Q: The target is thioredoxin from Chlamydia pneumoniae, a small redox protein whose active site carries the motif Trp-Cys-Gly-Pro-Cys. Where does the binder sit?

A: Around that motif. The site takes in the target's Glu26 to Pro30 and Arg32, plus three nearby stretches: Ile55 to Glu57, Val67 to Pro71, and Val86 to Leu88. Trp27 is a broad aromatic surface, Ile55 and Ile70 are greasy, and Glu26, Asp56 and Glu57 are acidic.

Q: And these are the two chains, each numbered sequentially from its first residue, so the nanobody's numbers are not a standard antibody scheme.

Target: MVKIISSENFDSFIASGLVLVDFFAEWCGPCRMLTPILENLAAELPHVTIGKINIDENSKPAETYEVSSIPTLILFKDGNEVARVVGLKDKEFLTNLINKHA

Starting nanobody: DVQLVESGGGSVQAGGSLRLSCAASGRTSDIYVMAWFRQAPGKEREFVVAIMWSSGITSYADSVKGRFTISVDNAKDTVYLQMNSLKPEDTAVYYCAALLKSSRSSIDYDYWGLGTQVTVSS

A model of the two together, with the target as the first chain:
């Protein structure tokens, strides 16, 4: 399941393991197209934790990680950014990215 | 209320460029996001690009990423869409839209322009 995260729990969410975070907003057309892809990934890849954070309600993490375009996906390993992707990507691309850093 | 007036549409050959403008007037201090949508004949209106008014955070449809650039002139309350490397499939009526701060959690934009035609011939 893709988890909904906030500014308050962001740091603890990314702190350990392999974590993919989707920075999104409701007004963002491509963001909506990404959601079903991420749900499929969460179901298929148990070794990654997937969360999404709404930048309109939770601006601080997007500021901290200098997110300038959405959707942006940032892959963390034990709290450290190891990859980032800007824009809509398909399941195969994201699966390969996640597995590269597993 | 916010009024939006698009300009800059026209006909160009494939590979060409156009620059669209959207002038906003009225209660422009309430604007949170400005966006461009487009609608080709027989198709549903589709998202092209959006920009947050104050922060400049953008979102581009994958089909236009790298070719189109949105920018804001806050002093003139105007949004621009620079369209480069145009393709016949970019042919559409382009609409400017505004999302107000009070509606920022909405998927529906609050105000729309009447649109400007862009035609790209091969």
């Amino acid at each position: 399941m893709v988890k909904i995260i906030s500014s308050e729990n962001f740091d603890s969410f990314i702190a350990s393991g392999l974590v993919l975070v989707d920075f999104f907003a409701e007004w963002c057309g491509p963001c909506r197209m990404l959601t079903p892809i991420l749900e499929n990934l969460a179901a298929e890849l148990p070794h990654v934790t997937i969360g999404k954070i709404n930048i309109d309600e939770n601006s601080k993490p997007a500021e901290t990680y200098e997110v300038s375009s959405i959707p942006t996906l940032i892959l963390f390993k034990d709290g450290n950014e190891v990859a980032r992707v800007v824009g809509l990507k398909d399941k195969e691309f994201l699966t390969n990215l996640i597995n590269k850093h597993a | 209320d916010v009024q939006l007036v698009e300009s800059g549409g026209g006909s160009v050959q494939a590979g060409g460029s156009l620059r669209l403008s959207c002038a906003a007037s009225g209660r422009t201090s309430d604007i949170y996001v400005m966006a461009w949508f487009r609608q080709a004949p027989g198709k549903e209106r589709e998202f092209v690009v959006a920009i947050m008014w104050s922060s400049g955070i953008t979102s581009y449809a994958d089909s236009v990423k790298g070719r189109f650039t949105i920018s804001v002139d806050n002093a003139k309350d105007t949004v621009y869409l620079q369209m480069n490397s145009l393709k016949p499939e970019d042919t559409a009526v382009y609409y400017c839209a505004a999302l107000l701060k009070s509606s920022r959690s909405s998927i529906d934009y609050d105000y729309w322009g009447l649109g400007t035609q862009v035609t790209v011939s091969s």

A: Yes. Nothing here rests on a binding experiment: structures and outcomes alike are computed. Each round tests one or more replacements on the incumbent, the best design so far.

Q: The binder's Tyr32, in CDR1, hydrogen-bonds to the target's Asp56 and packs against it. What is the expected effect of Y32F on binding?

A: It is expected to diminish binding, so the incumbent stays. Phe32 still packs on Asp56, but the hydrogen bond is gone. Phe lacks Tyr's hydroxyl, which probably explains the loss beside an acidic residue.

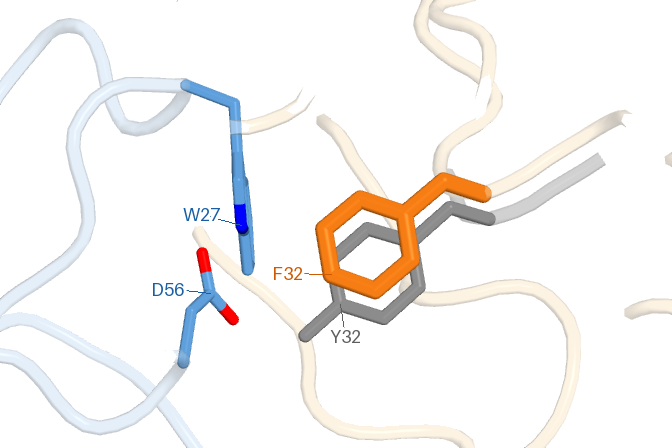
Close-up of Y32F with target residues Trp27 and Asp56; old side chain gray, new one orange, target blue. These views use one predicted model apiece and draw its polar contacts as dashes; the text goes by what most predictions agree on, which may be fewer bonds.

Q: Ser105, in the binder's CDR3, makes only marginal contact with the target's Glu26 and Glu57. Does S105D improve the predicted affinity?

A: No, predicted affinity is steady, and the incumbent is unchanged. Asp105 puts a negative charge near Glu57, also negative. Any repulsion seems too weak to matter much.

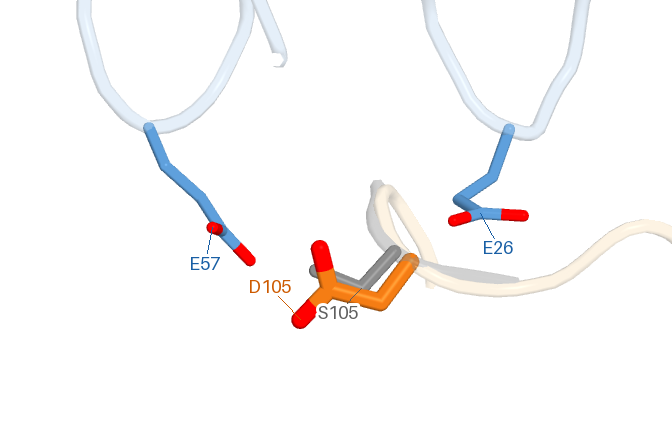
Close-up of S105D with target residues Glu26 and Glu57.

Q: Tyr109, also in CDR3, uses its side chain to hydrogen-bond to the backbone of the target's Trp27. Would Y109I hurt the binder's predicted grip?

A: Yes, it is predicted to weaken binding, and the incumbent stands. Ile109 has no lasting contact with the target. Its hydrocarbon side chain cannot make a hydrogen bond, the likely reason for the drop.

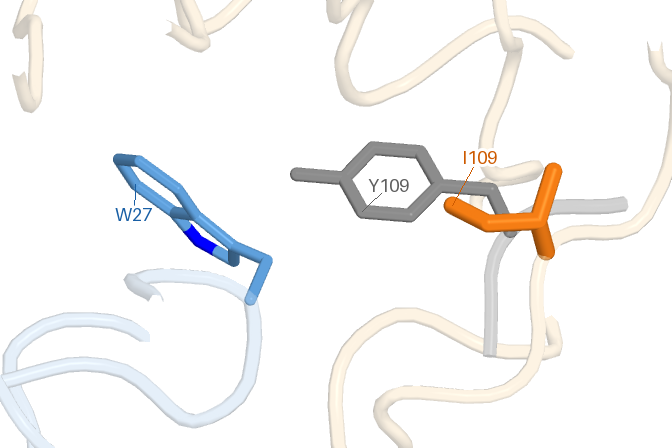
Close-up of Y109I with target residue Trp27.

Q: In CDR2, the binder's Thr58 hydrogen-bonds through its backbone to the target's Ser68, Ser69 and Ile70, and through its side chain to Ser69. What should T58I do to binding?

A: It is expected to have no real effect, so Thr58 remains. Ile58 keeps all the backbone hydrogen bonds and loses only the one from the side chain. That suggests the backbone does most of the work here.

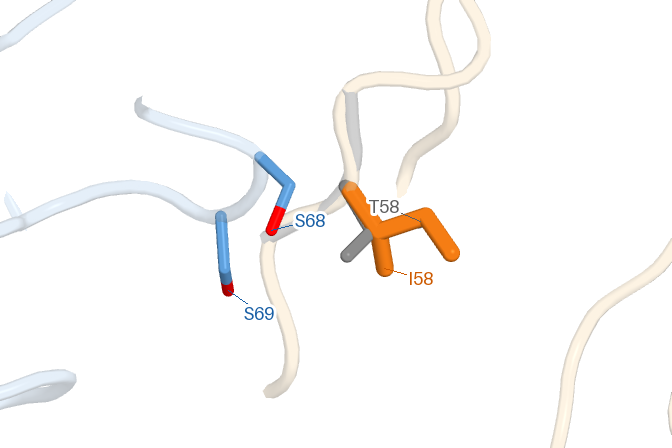
Close-up of T58I with target residues Ser68 and Ser69.

Q: Ile107, in the binder's CDR3, packs on the target's Glu26 and Arg32. Does I107A improve the predicted affinity?

A: Yes, predicted affinity improves, and I107A joins the incumbent. Ala107 touches those two residues only lightly. A greasy side chain against two charged ones is perhaps a poor match, so a smaller one costs little.

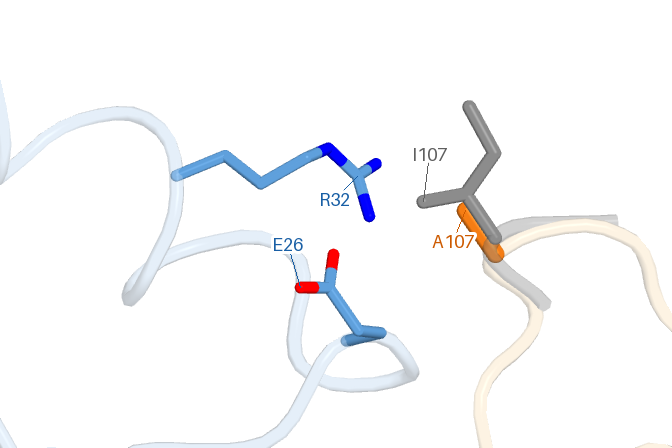
Close-up of I107A with target residues Glu26 and Arg32.

Q: Now two replacements together, A50F and M52W. Both positions are in CDR2, and both old residues pack on the target's Trp27. Would the pair hurt the predicted grip?

A: Yes, it is predicted to weaken binding greatly, and the incumbent holds. The model gives no trustworthy placement, so new contacts can't be read. Two much larger side chains may overcrowd the space near Trp27, but the round can't say which matters more.

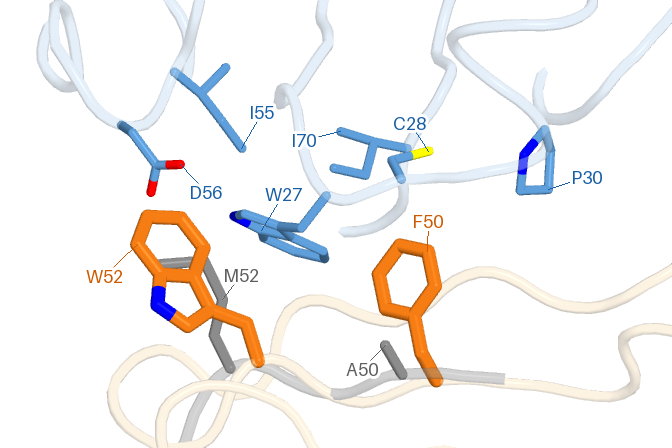
Close-up of A50F and M52W with target residues including Trp27, Ile55 and Asp56.

Q: Another pair: S59E and S105K. The binder's Ser59, in CDR2, packs on the target's Cys28 and Ile70 and its side chain hydrogen-bonds to Ile70's backbone; Ser105 makes only slight contact with Glu26 and Glu57. What is the expected effect?

A: Binding is expected to diminish sharply, leaving the incumbent in place. Again the pose is too uncertain to interpret. A larger, charged Glu59 may fit badly beside Cys28 and Ile70, though the two replacements aren't separated.

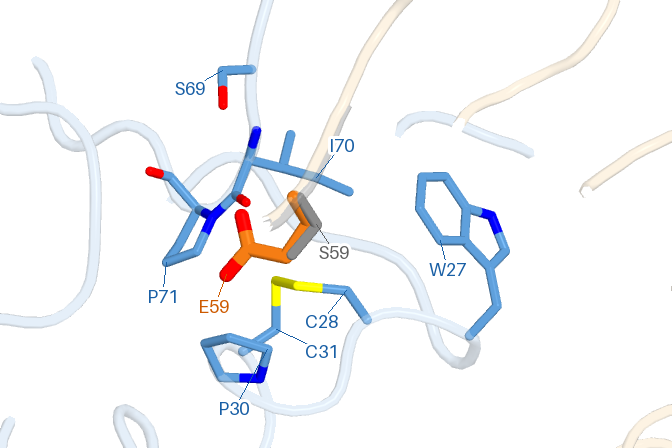
Close-up of S59E, laid onto the earlier design's pose, with target residues including Cys28, Ser69 and Ile70.

Q: Then take position 59 alone, where Ser59 has those same contacts. Does S59T improve the predicted affinity?

A: No, predicted affinity drops steeply, and Ser59 stays. Yet Thr59 keeps the old contacts, hydrogen bond included, and adds packing on the target's Trp27. The contacts don't explain the loss; the extra bulk may be poorly tolerated.

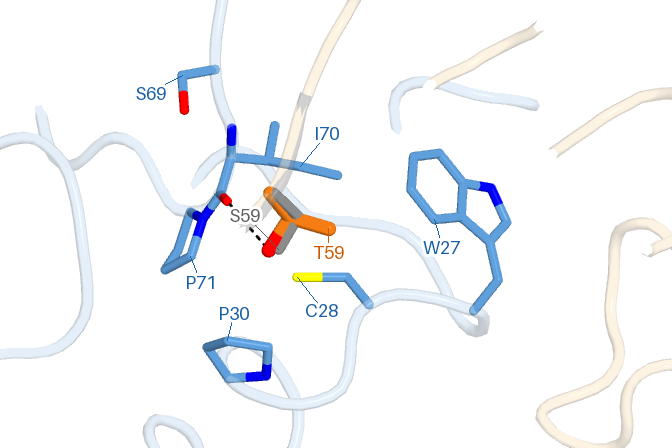
Close-up of S59T with target residues including Trp27, Cys28 and Ile70.

Q: The next pair is I57E and S106A. The binder's Ile57, in CDR2, packs on the target's Ile55, Ser68 and Ile70, while Ser106, in CDR3, lightly touches Glu26 and Trp27. Would the pair hurt the predicted grip?

A: Yes, a severe weakening is predicted, and neither replacement is kept. No dependable pose emerges. Placing a charge near Ile55 and Ile70 is a plausible cause, but S106A is not ruled out as a contributor.

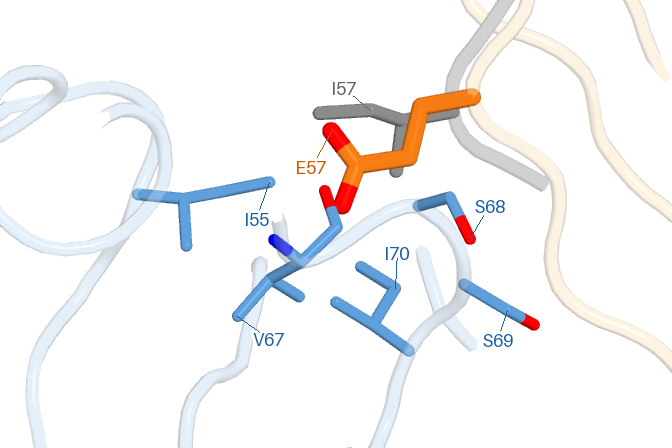
Close-up of I57E, laid onto the earlier design's pose, with target residues including Ile55, Ser68 and Ile70.

Q: Arg104, in the binder's CDR3, only grazes the target's Trp27 and Asp56. What is the expected effect of R104W on binding?

A: It is expected to diminish binding, so Arg104 remains. Trp104 actually packs on the target's Asp56 and Glu57, more contact than before. But it gives up a positive charge near two acidic residues, which may outweigh the gain.

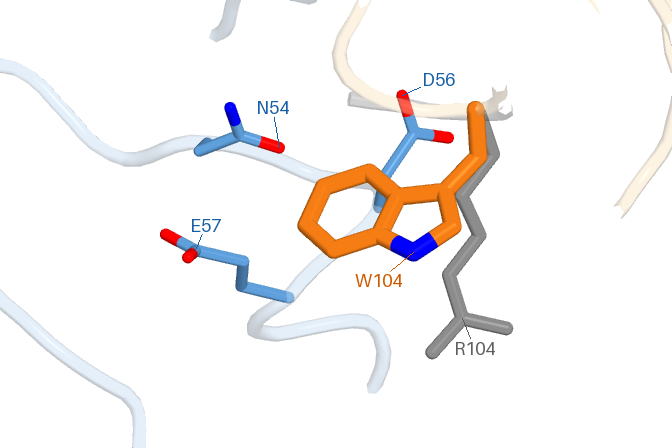
Close-up of R104W with target residues Asn54, Asp56 and Glu57.

Q: Back to the binder's Tyr32, with its hydrogen bond to the target's Asp56 and its packing there. Does Y32L improve the predicted affinity?

A: No, predicted affinity falls a long way, and the incumbent keeps Tyr32. The variant has no reliable pose. Leu can't hydrogen-bond to Asp56 and isn't aromatic, so it likely replaces little of what Tyr offers.

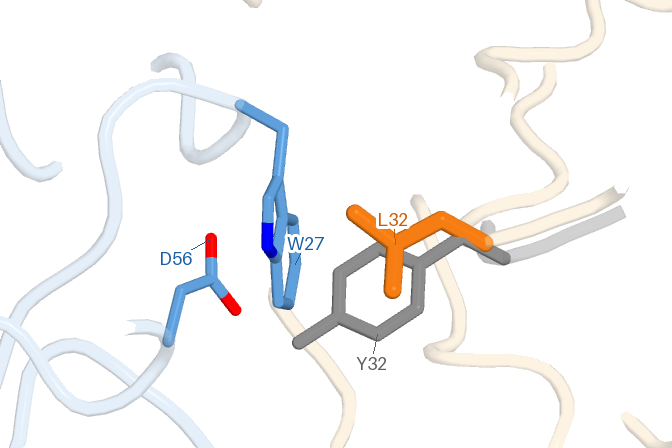
Close-up of Y32L with target residues Trp27 and Asp56.

Q: Position 58 again. The incumbent's Thr58 still has its backbone hydrogen bonds to the target's Ser68, Ser69 and Ile70, and its side-chain bond to Ser69. Would T58L hurt the predicted grip?

A: No, it is predicted to improve it, and T58L joins I107A in the incumbent. Leu58 keeps the backbone bonds and drops the side-chain one, just as Ile58 does, so local contacts don't explain why Leu does better. Elsewhere, the binder's Phe47 now packs on Cys28, Ser105 hydrogen-bonds to Glu57, and Lys65 is no longer close to the target's like-charged Lys89. Those shifts may help.

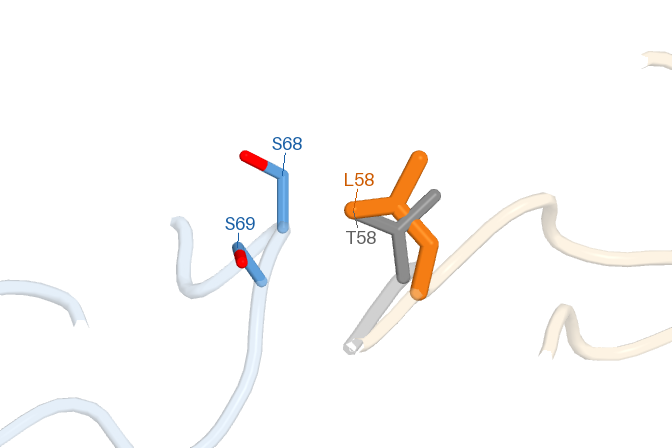
Close-up of T58L with target residues Ser68 and Ser69.

Q: In this new incumbent, the binder's Tyr32 still bonds to and packs on the target's Asp56. What is the expected effect of Y32I?

A: It is expected to diminish binding, so the incumbent stays. Ile32 has no steady contact with the target, and Ser105 loses its hydrogen bond to Glu57. As with Leu, the side chain has no polar group to offer Asp56.

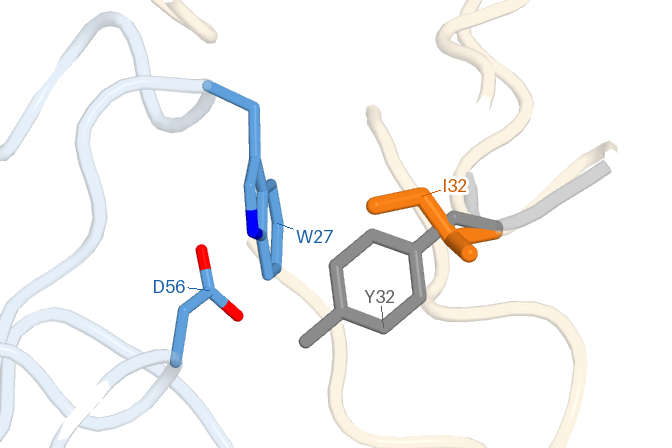
Close-up of Y32I with target residues Trp27 and Asp56.

Q: Leu99, in the binder's CDR3, packs on the target's Trp27. Does L99F improve the predicted affinity?

A: No, predicted affinity drops, and Leu99 is retained. Phe99 still packs on Trp27, but Phe47 loses Cys28 and Ser105 loses its bond to Glu57. Phe's different size and shape may disturb the surrounding fit.

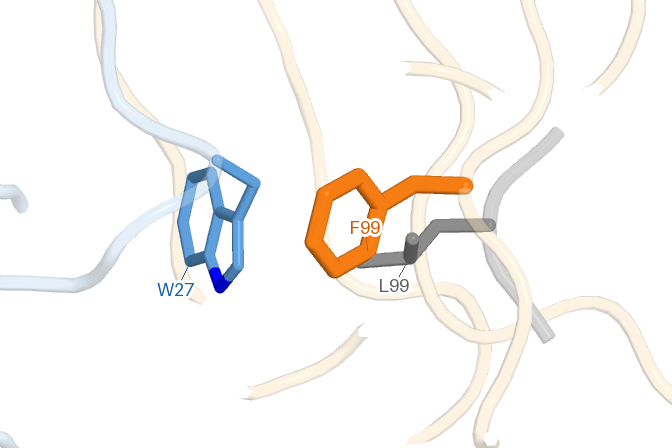
Close-up of L99F with target residue Trp27.

Q: What about L99Q together with S106G? Leu99 packs on the target's Trp27; Ser106 lightly touches Glu26 and Trp27. Would the pair hurt the predicted grip?

A: Yes, it is predicted to weaken binding, so both are dropped. Gln99 hardly meets Trp27, while Gly106 touches what Ser106 did. Ser105's bond to Glu57 and Tyr109's packing on Trp27 also go. A polar side chain probably suits Trp27 less well than Leu, though the pair isn't separated.

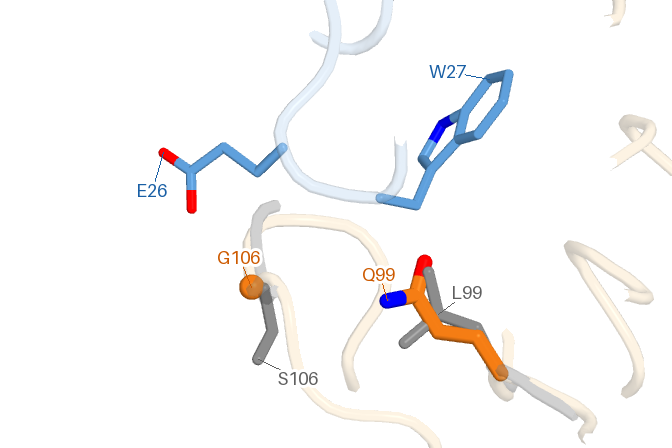
Close-up of L99Q and S106G with target residues Glu26 and Trp27.

Q: Next, Y32W and V33A in CDR1. The binder's Tyr32 bonds to and packs on the target's Asp56, and Val33 packs on Trp27. What is the expected effect on binding?

A: It is expected to diminish binding, and the incumbent is unchanged. Trp32 keeps the hydrogen bond and packing, Ala33 still packs on Trp27, and Ala107 gains packing on Arg32. The contacts don't account for the loss, nor show which replacement causes it.

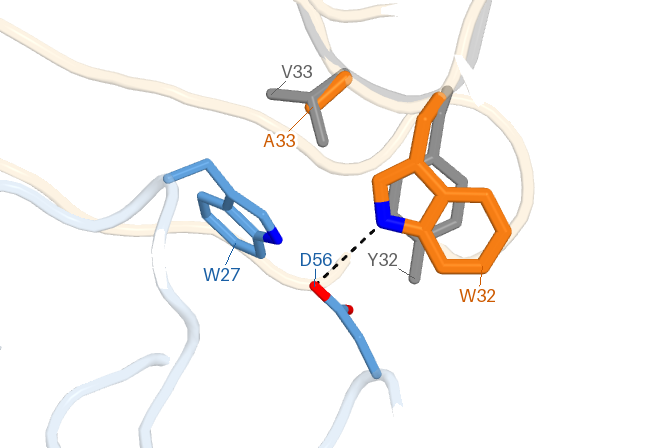
Close-up of Y32W and V33A with target residues Trp27 and Asp56.

Q: Ser106 alone, then, with its light touch on the target's Glu26 and Trp27. Does S106T improve the predicted affinity?

A: No, predicted affinity is steady, and Ser106 stays. Thr106 touches the same residues just as lightly. Phe47's packing on Cys28, Ser105's bond to Glu57 and Tyr109's packing on Trp27 all disappear, so those contacts seem to count for little by themselves.

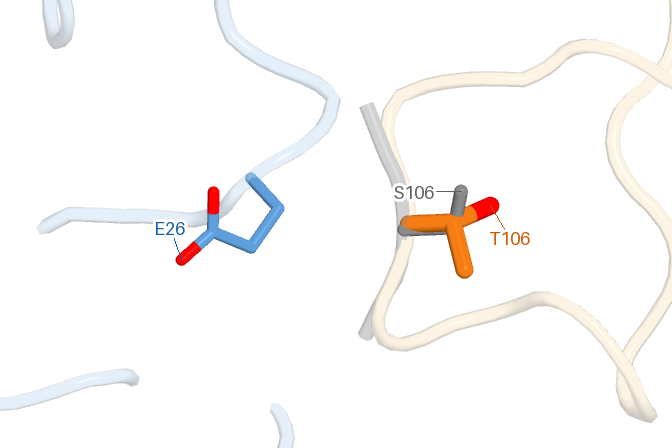
Close-up of S106T with target residue Glu26.

Q: Another CDR2 pair: M52R and W53L. The binder's Met52 packs on the target's Trp27, and Trp53 has no steady contact. Would the pair hurt the predicted grip?

A: No, it is predicted to improve it, and both replacements enter the incumbent. Arg52 still packs on Trp27, hydrogen-bonds to Ile55's backbone and forms a salt bridge with Asp56. Phe47's packing on Cys28 and Tyr109's on Trp27 are lost. Opposite charges meeting at Asp56 is the likeliest reason, but W53L, still without steady contact, isn't tested separately.

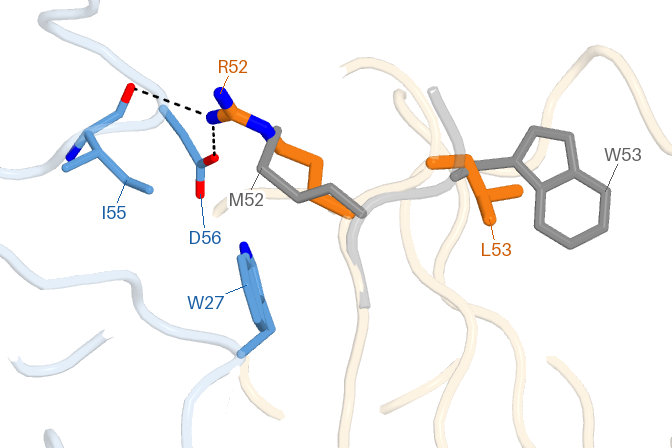
Close-up of M52R and W53L with target residues Trp27, Ile55 and Asp56.

Q: Which design is best overall, then?

A: This last incumbent, carrying I107A, T58L, M52R and W53L. It is predicted to bind far better than the start, with a confidently modelled interface, though whether it really binds is unknown.

Final nanobody: DVQLVESGGGSVQAGGSLRLSCAASGRTSDIYVMAWFRQAPGKEREFVVAIRLSSGILSYADSVKGRFTISVDNAKDTVYLQMNSLKPEDTAVYYCAALLKSSRSSADYDYWGLGTQVTVSS

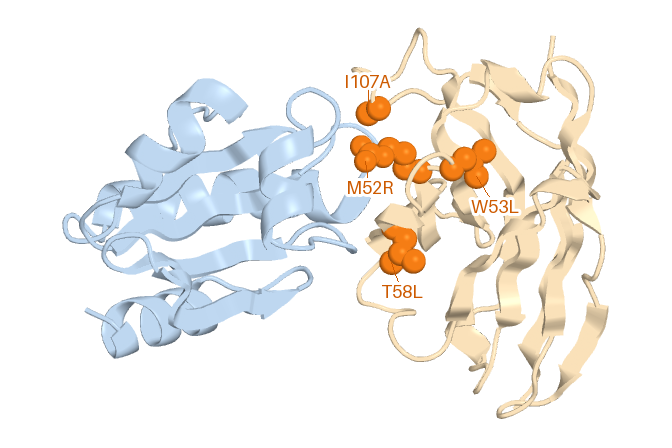
The whole final complex, target pale blue and binder pale orange, with the side chains that differ from the start as orange spheres.

Q: So what does this target want from a binder?

A: The predictions favor nonpolar packing around the target's Trp27, with Val33, Ala50 and Leu99. Phe at 99 does worse, as does Gln paired with S106G. Phe50 and Trp52 together are best avoided.

Beside Asp56, they favor Tyr at 32, which both packs and hydrogen-bonds: Phe, Leu and Ile all lose out, as does Trp combined with V33A. Arg52 adds a matching positive charge, though its benefit isn't separated from W53L. Arg104 is preferred to Trp.

Along Ser68 to Ile70, the backbone of residue 58 carries the hydrogen bonds; its side chain can be nonpolar, with Leu preferred and Ile merely neutral. Ile57 suits its greasy surroundings, and Glu there looks risky, though it is tried only alongside S106A. Position 59 wants the small, polar Ser: even Thr is costly.

In CDR3, Tyr109 needs a side chain that can hydrogen-bond to Trp27's backbone, while position 107 favors small Ala over Ile near Glu26 and Arg32. Positions 105 and 106 are more forgiving, tolerating Asp and Thr respectively. Contact lists alone are an imperfect guide: S59T keeps every contact of its own and still fares badly.